A Minibinder Against a HEAT Repeat Protein

The target, a HEAT repeat protein from Catenibacillus scindens: MSKLDKVQKVVHKGKVHELVKLTQDKEEEIRMAAVSGLGEVGGDDGFNALIALLESEDEEIKIAAVKALAIVNNDHAETHLRYLMEHDSNPKIQEAIRKSLSILSKSSH

The starting binder, a 77-residue miniprotein: MDEEDIRIIRALLRQMSPRERDRFFWVAADQLRRTNGLDERPEVLPLDEYSDSQLRRLVQSVRDDPAYGPLLARVSR

Predicted structure:
């Protein structure tokens, strides 16, 4: 079983704390899969983990968390993304946020 | 939410770092804007410049936000 297969098994079991540990894995592919997995698990714990990752020093982790928040079913995702957009001047982060906000606006009534 | 609840919330907000507190008010004010259909987010003020009525509205706007739920659960039901 590959390490990626293990990540997907952790996602299917909804083990948020194990996914959070995997966001610090040495392999970038595993880190990205773990962040995406937090969005797939969702719920309050998945949401809170993603909000914490918006403070990451790793640009790619931040972008992945921004993308994952677009698929989490939580009405509060938008305001946290707007906060980051106003307080992070990185153009790549700004662009990722615009895409996620566009997705979120289409899925809210 | 009564006067005692508001005193407890002010105490909790005072314990936050200035950065955490500014984030709380920014997020709550933006959520209040969204909820009320306003064009502009209310200005973020220092904690002591909010009236009890203003603070109640801000806290209410994020009562269901899991990022702030544990804080609010300790004060109200």
């Amino acid at each position: 079983m590959s390490k990626l297969d293990k990540v997907q098994k952790v996602v299917h079991k909804g083990k948020v704390h194990e996914l959070v540990k995997l966001t610090q894995d040495k392999e970038e592919e595993i880190r990205m899969a773990a962040v995406s997995g937090l969005g797939e698990v969702g719920g309050d714990d998945g949401f809170n983990a993603l909000i914490a990752l918006l403070e990451s020093e790793d640009e790619e982790i931040k972008i992945a968390a921004v993308k994952a928040l677009a698929i989490v079913n939580n009405d509060h995702a938008e305001t946290h993304l707007r906060y980051l957009m106003e307080h992070d001047s990185n153009p790549k982060i700004q662009e990722a946020i615009r895409k996620s906000l566009s997705i979120l606006s289409k899925s809210s009534h | 939410m009564d006067e005692e609840d508001i005193r407890i919330i002010r105490a909790l907000l005072r314990q936050m770092s200035p950065r955490e507190r500014d984030r709380f008010f920014w997020v709550a004010a933006d959520q209040l804007r969204r909820t009320n259909g306003l064009d502009e987010r209310p200005e973020v003020l220092p904690l002591d410049e909010y009236s009890d009525s203003q603070l109640r509205r801000l806290v209410q706007s994020v009562r269901d936000d899991p990022a702030y739920g544990p804080l609010l659960a300790r004060v109200s039901r």

The site is largely helical. The binder's second helix lies along the target's Asp75 to His87 stretch and reaches target Glu55, while a binder loop meets the target's Asp44, Phe47, Asn48, His76 and His80. Every structure and binding outcome here is computed, not measured. Each variant mutates the incumbent, the best binder so far, and is compared with it.

1. The first variant has asparagine in place of Arg19, glutamine in place of Asp30, methionine in place of Arg34 and glutamate in place of Arg41. The arginines form salt bridges with target Glu55, Glu78 and Glu86 respectively; Asp30 hydrogen-bonds to target Thr79. The combination probably impairs binding. Gln30 and Met34 still pack against the target, but all four polar links vanish, plausibly a cumulative cost.

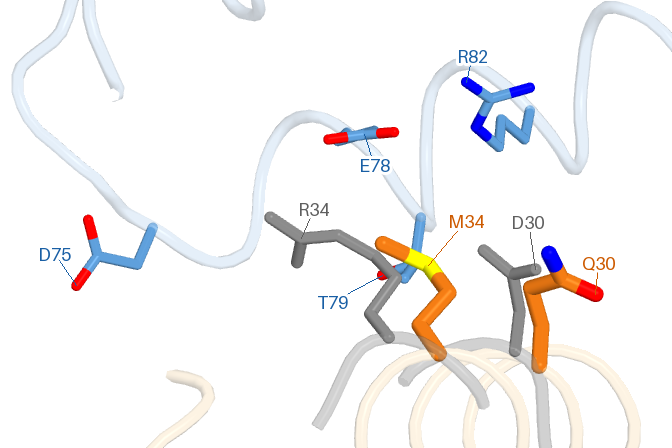
Met34 and Gln30 near target Asp75, Glu78, Thr79 and Arg82, with old side chains gray, new ones orange and target residues blue. Only one of the repeated predictions is pictured each time, with dashes for its possible hydrogen bonds; a bond that most other predictions lack is treated as absent in the text.

2. Leucine replaces Arg23, asparagine Trp26, histidine Arg34 and histidine Asp65. The originals touch, respectively, the target's Glu55 and Tyr83; Arg82, Tyr83, Glu86 and His87; Asp75 and Glu78; and His76 and His80. With these mutations, the target is predicted to find a much looser partner. No reliable complex emerges. Losing the large ring at 26 may matter, though no mutation is isolated.

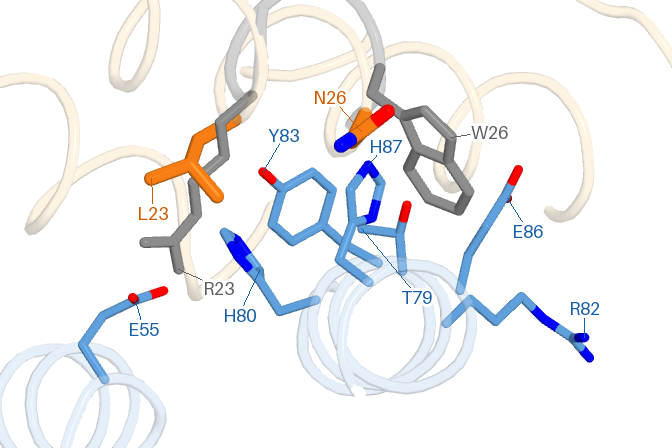
Asn26 and Leu23, overlaid on the incumbent's pose, near target Glu55, Tyr83 and His87.

3. Histidine stands in place of Arg41, a loop residue paired with target Glu86. For this variant, the modelled interface binds about the same. His41 makes no lasting contact, so that salt bridge seems dispensable.

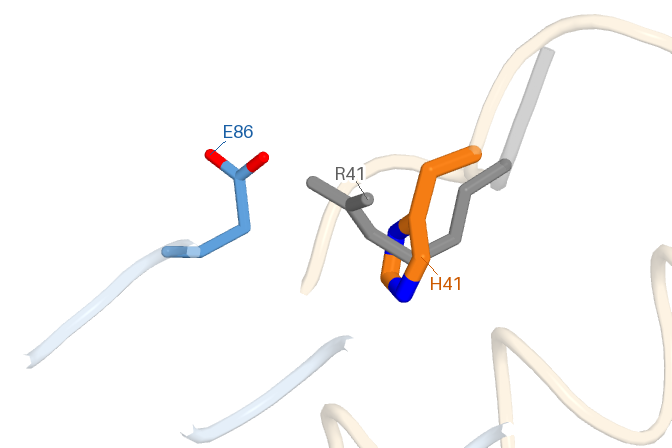
His41 in place of arginine, with target Glu86.

4. Isoleucine replaces Val27, which packs against target Thr79, His80 and Tyr83. Histidine replaces Asp65, hydrogen-bonded to target His76 and His80, and tyrosine replaces Ala67, whose backbone bonds to target Asn48. The computed reading is probably no real difference in affinity. Ile27 keeps the packing and His65 both hydrogen bonds. Tyr67 only grazes Asn48, which loses its bonds to the binder's loop, while binder Gln31 gains one to target His76. These shifts may cancel.

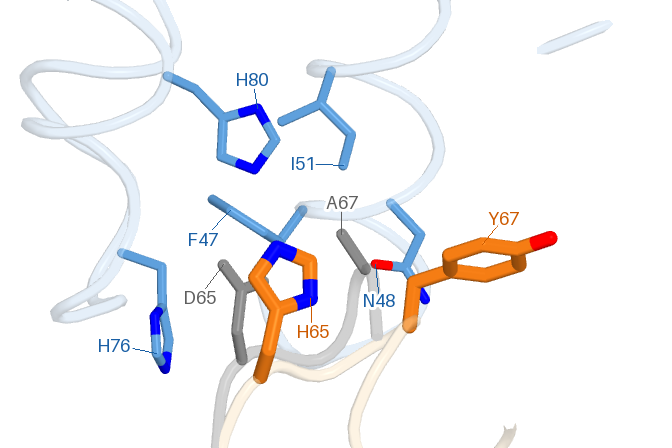
His65 and Tyr67 near target Asn48, His76 and His80.

5. Aspartate replaces Arg19, phenylalanine Arg34, valine Arg41 and isoleucine Asp65, residues that bond to the target's three glutamates and its His76 and His80. In this model, the set appears to leave the binder far worse at binding. Its placement becomes uncertain. None of the new side chains can pair with glutamate, and isoleucine's cannot hydrogen-bond, but the blame cannot be apportioned.

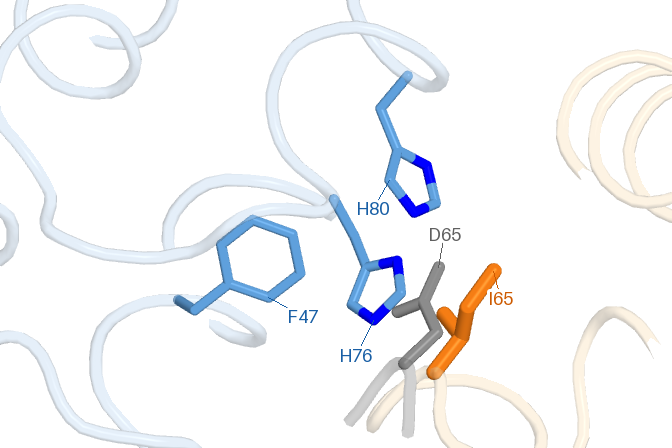
Ile65 with target Phe47, His76 and His80.

6. Asparagine alone goes in place of Asp65, beside target His76 and His80. Applied to the incumbent, it strongly disfavors predicted binding, leaving no trustworthy pose. Lost charge is an incomplete explanation, since histidine is accommodated in variant 4, albeit with other mutations. Precise hydrogen-bond geometry may matter.

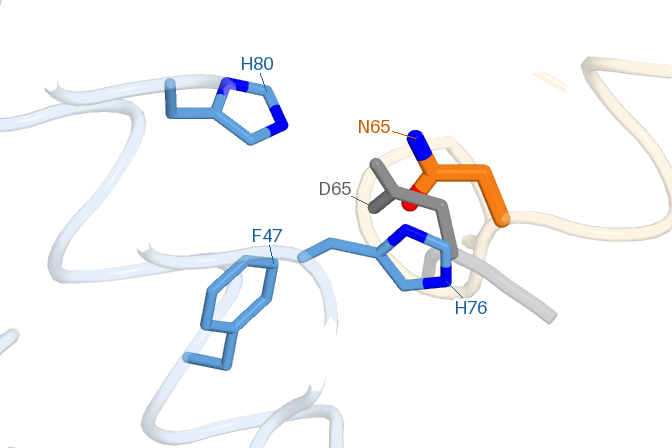
Asn65 with target Phe47, His76 and His80.

7. Lysine stands in place of Asp30, which packs against and hydrogen-bonds to target Thr79. This probably impairs binding severely, and the model finds no convincing arrangement. A positive charge near target Arg82 is a likely reason; neutral glutamine here still allows docking in variant 1.

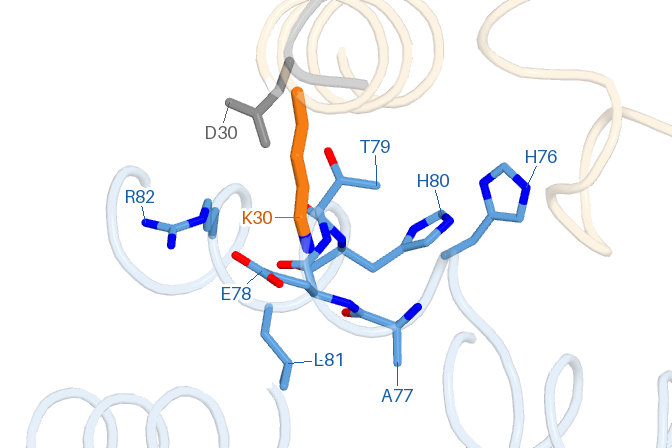
Lys30, overlaid on the incumbent's pose, near target Glu78, Thr79 and Arg82.

8. Tyrosine replaces Trp26 and asparagine Val27, both packed around target Tyr83. Glutamine replaces Asp65, by the target's histidines, and serine replaces Pro66, which rests on target Asp44 and Phe47. So engineered, the binder is expected to be a far looser partner. No dependable complex forms. Greater polarity at packing positions could contribute, as could disturbing position 65.

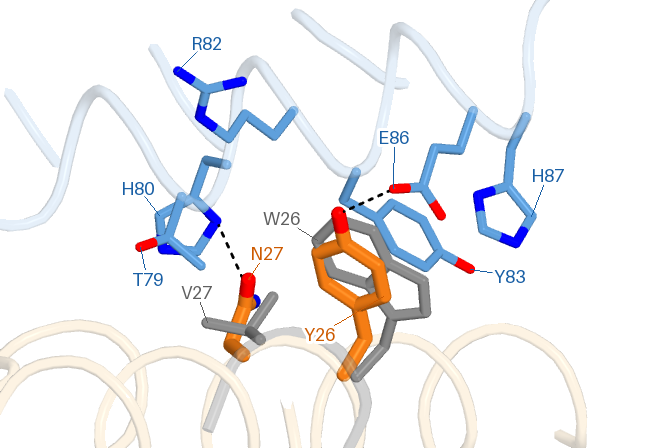
Tyr26 and Asn27 near target Thr79, His80, Tyr83 and His87.

9. Leucine goes in place of Asp65, the partner of target His76 and His80. For this variant, the predicted interface binds far worse, with no credible pose. Leucine's side chain cannot hydrogen-bond to His80, although asparagine's result suggests that polarity alone would not suffice.

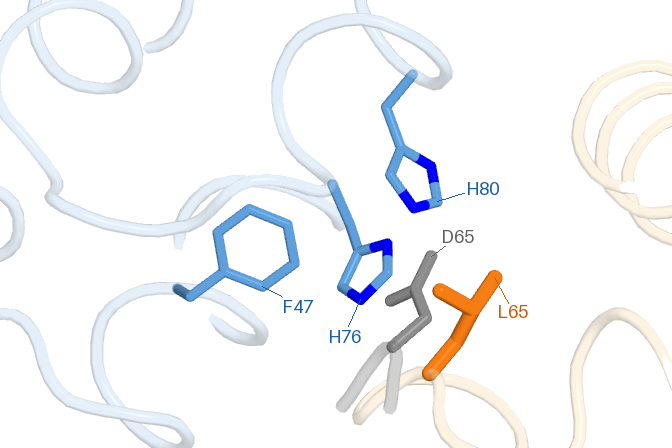
Leu65 with target Phe47, His76 and His80.

10. Phenylalanine stands in place of Trp26, which packs against target Arg82, Tyr83, Glu86 and His87 and hydrogen-bonds to Glu86. The reading is a large predicted gain in affinity, and this becomes the incumbent. Phe26 keeps all four neighbors without the hydrogen bond, and binder Gln31 now reaches target Thr79. The smaller ring may let the helix seat better.

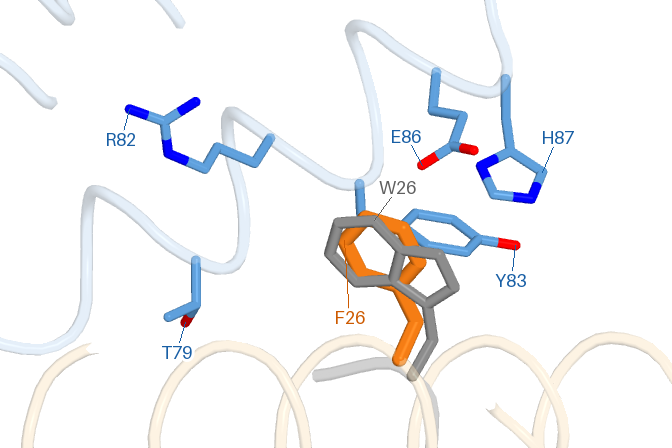
Phe26 among target Arg82, Tyr83, Glu86 and His87.

11. Leucine replaces Phe25, which has no steady target contact. Isoleucine replaces Val27, now against target Thr79 and His80, and glutamate replaces Gln31, against target His76 and Thr79. In this model, the binder appears better at binding, and all three are carried forward. Glu31 hydrogen-bonds to both its neighbors, Ile27 packs on His80 and Tyr83, and binder Arg34 loses its salt bridge to target Glu78. The new bonds may help, though credit cannot be assigned.

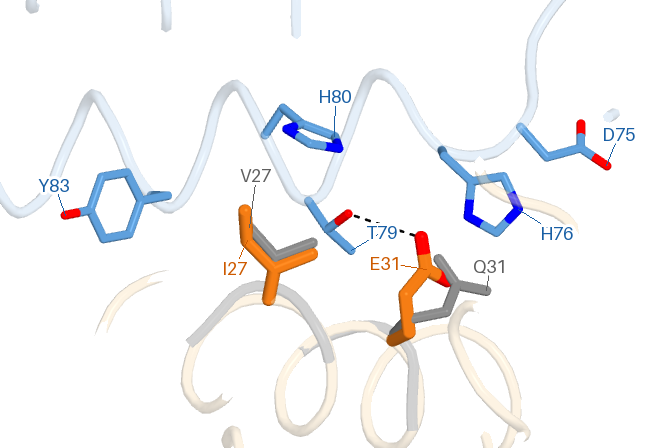
Glu31 and Ile27 near target His76, Thr79, His80 and Tyr83.

12. Lysine replaces Arg19, paired with target Glu55; proline replaces Glu43 and glutamate Ser53, neither in steady target contact; and alanine replaces Ser61, which brushes target His76. Applied to the incumbent, these favor predicted binding, and all four are kept. Lys19 gives up the salt bridge and merely skims target Tyr83, while the others gain nothing new. The contacts do not explain the improvement.

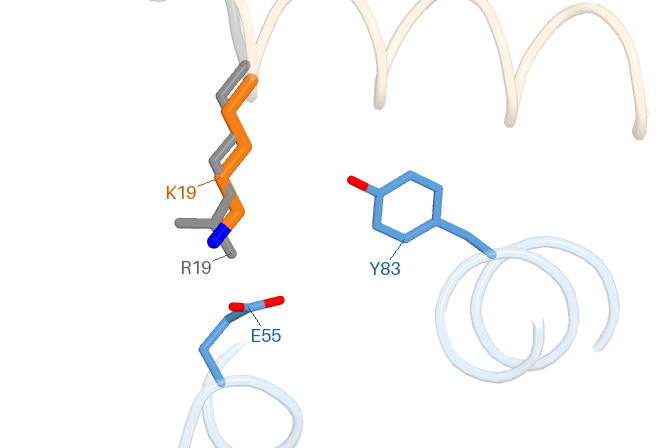
Lys19 with target Glu55 and Tyr83.

13. Leucine goes in place of Ala67, whose backbone bonds to target Asn48. This probably impairs binding. The bond survives, but binder Pro66 gains contact with target Asn74 and binder Asp65 stops packing on target His80, suggesting that the added bulk shifts the loop.

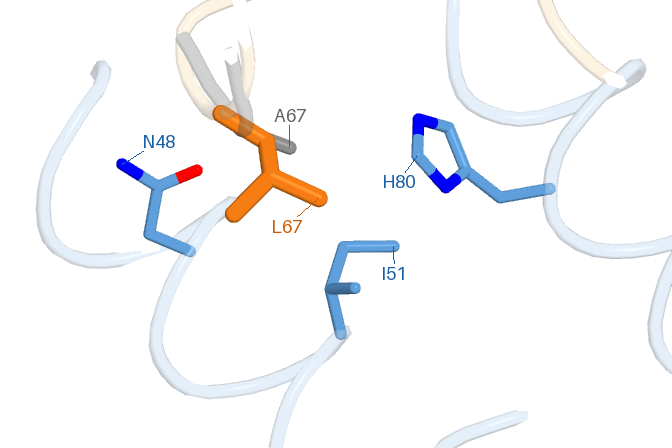
Leu67 near target Asn48, Ile51 and His80.

14. Glutamate replaces Ile8, which has no steady target contact, and arginine replaces Lys19, near target Tyr83. Tyrosine replaces Arg33, which now pairs with target Glu78 and packs on target Arg82, and glutamine replaces Ala67, at target Asn48. With these built in, the target is predicted to find a much looser partner. Arg19 regains target Glu55, and Gln67 adds contacts with target Asn48, Ile51 and His80, but Tyr33 loses touch. Additional contacts evidently need not compensate.

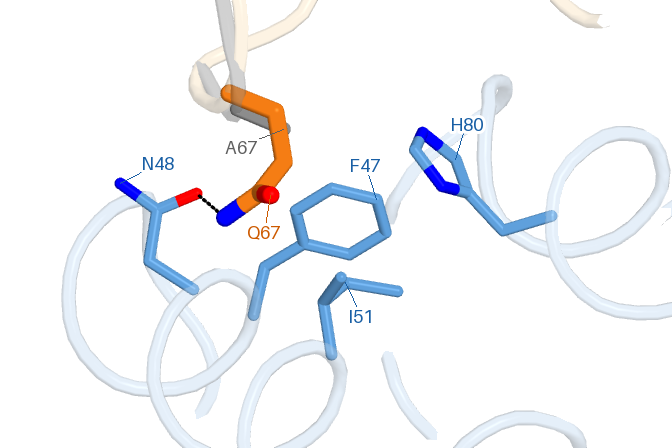
Gln67 near target Phe47, Asn48, Ile51 and His80.

15. Proline stands in place of Ile27, which packs against target His80 and Tyr83. For this variant, the modelled interface binds far worse and has no reliable pose. Proline lacks a backbone amide hydrogen and probably distorts the binding helix.

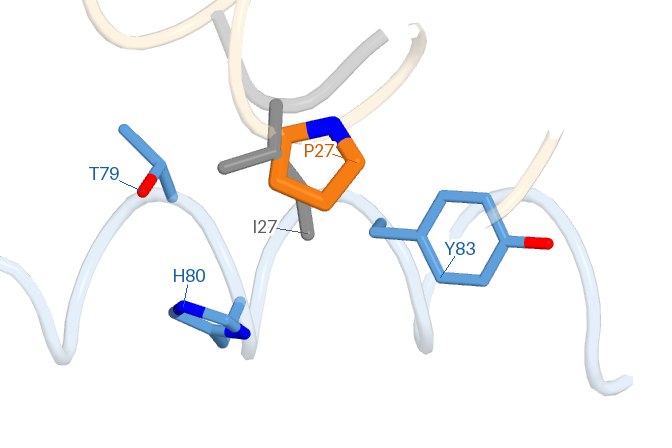
Pro27, overlaid on the incumbent's pose, near target Thr79, His80 and Tyr83.

16. Tyrosine alone goes in place of Arg33, the partner of target Glu78 and neighbor of target Arg82. The reading is a large predicted loss in affinity. Tyr33 makes no steady contact, and binder Arg34 loses its packing on target Asp75 and Glu78. The salt bridge apparently outweighs repulsion from Arg82, and this mutation could account for the result of variant 14.

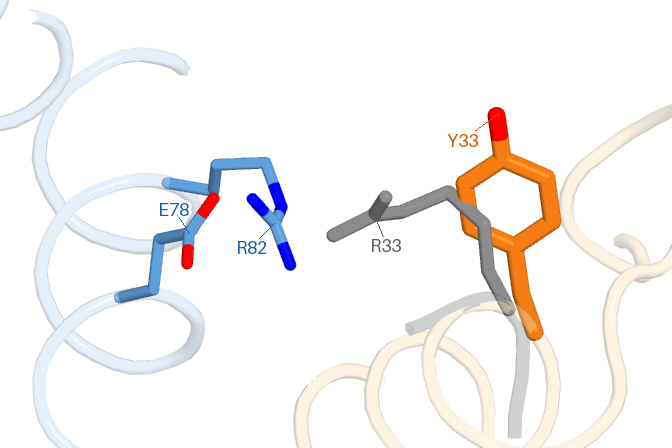
Tyr33 with target Glu78 and Arg82.

17. Arginine alone returns in place of Lys19, which skims target Tyr83. In this model, the binder appears no better or worse at binding, and lysine stays. The restored salt bridge to target Glu55 seems to add little, so the gain in variant 12 probably comes from its other mutations.

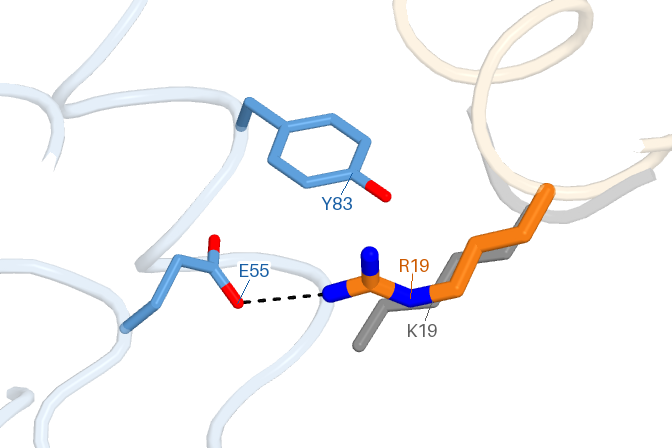
Arg19 with target Glu55 and Tyr83.

The best design is variant 12, predicted with a confident interface and far better binding than the start. It carries Lys19, Leu25, Phe26, Ile27, Glu31, Pro43, Glu53 and Ala61.

Its sequence: MDEEDIRIIRALLRQMSPKERDRFLFIAADELRRTNGLDERPPVLPLDEYSDEQLRRLVQAVRDDPAYGPLLARVSR

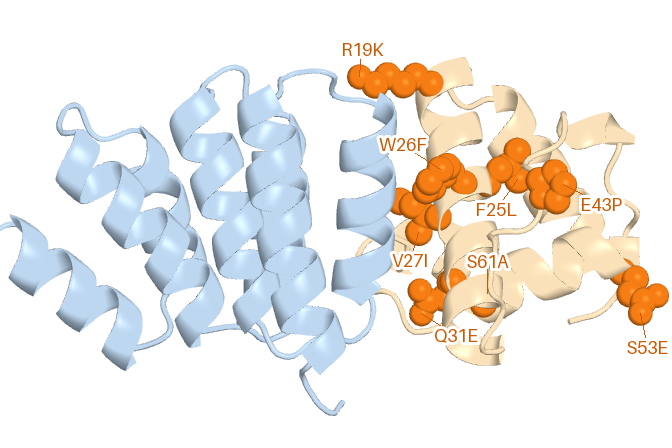
The final complex, target pale blue and binder pale orange, with side chains that differ from the start as orange spheres.

For this target, the predictions favor a nonpolar helical core: phenylalanine at binder position 26 against target Arg82, Tyr83, Glu86 and His87, and a branched aliphatic residue at 27 against target His80 and Tyr83. Around it, the favored design pairs binder Asp30 with target Arg82, binder Arg33 with target Glu78, and binder Glu31 with target His76 and Thr79. In the binder's loop, it keeps Asp65 at the two target histidines, Pro66 on target Phe47 and a small Ala67 by target Asn48. Binder Arg23 holds target Glu55 but is never tested alone, while salt bridges from positions 19 and 41 appear optional. The predictions argue against proline at 27, lysine at 30, tyrosine at 33, asparagine or leucine at 65, and leucine at 67.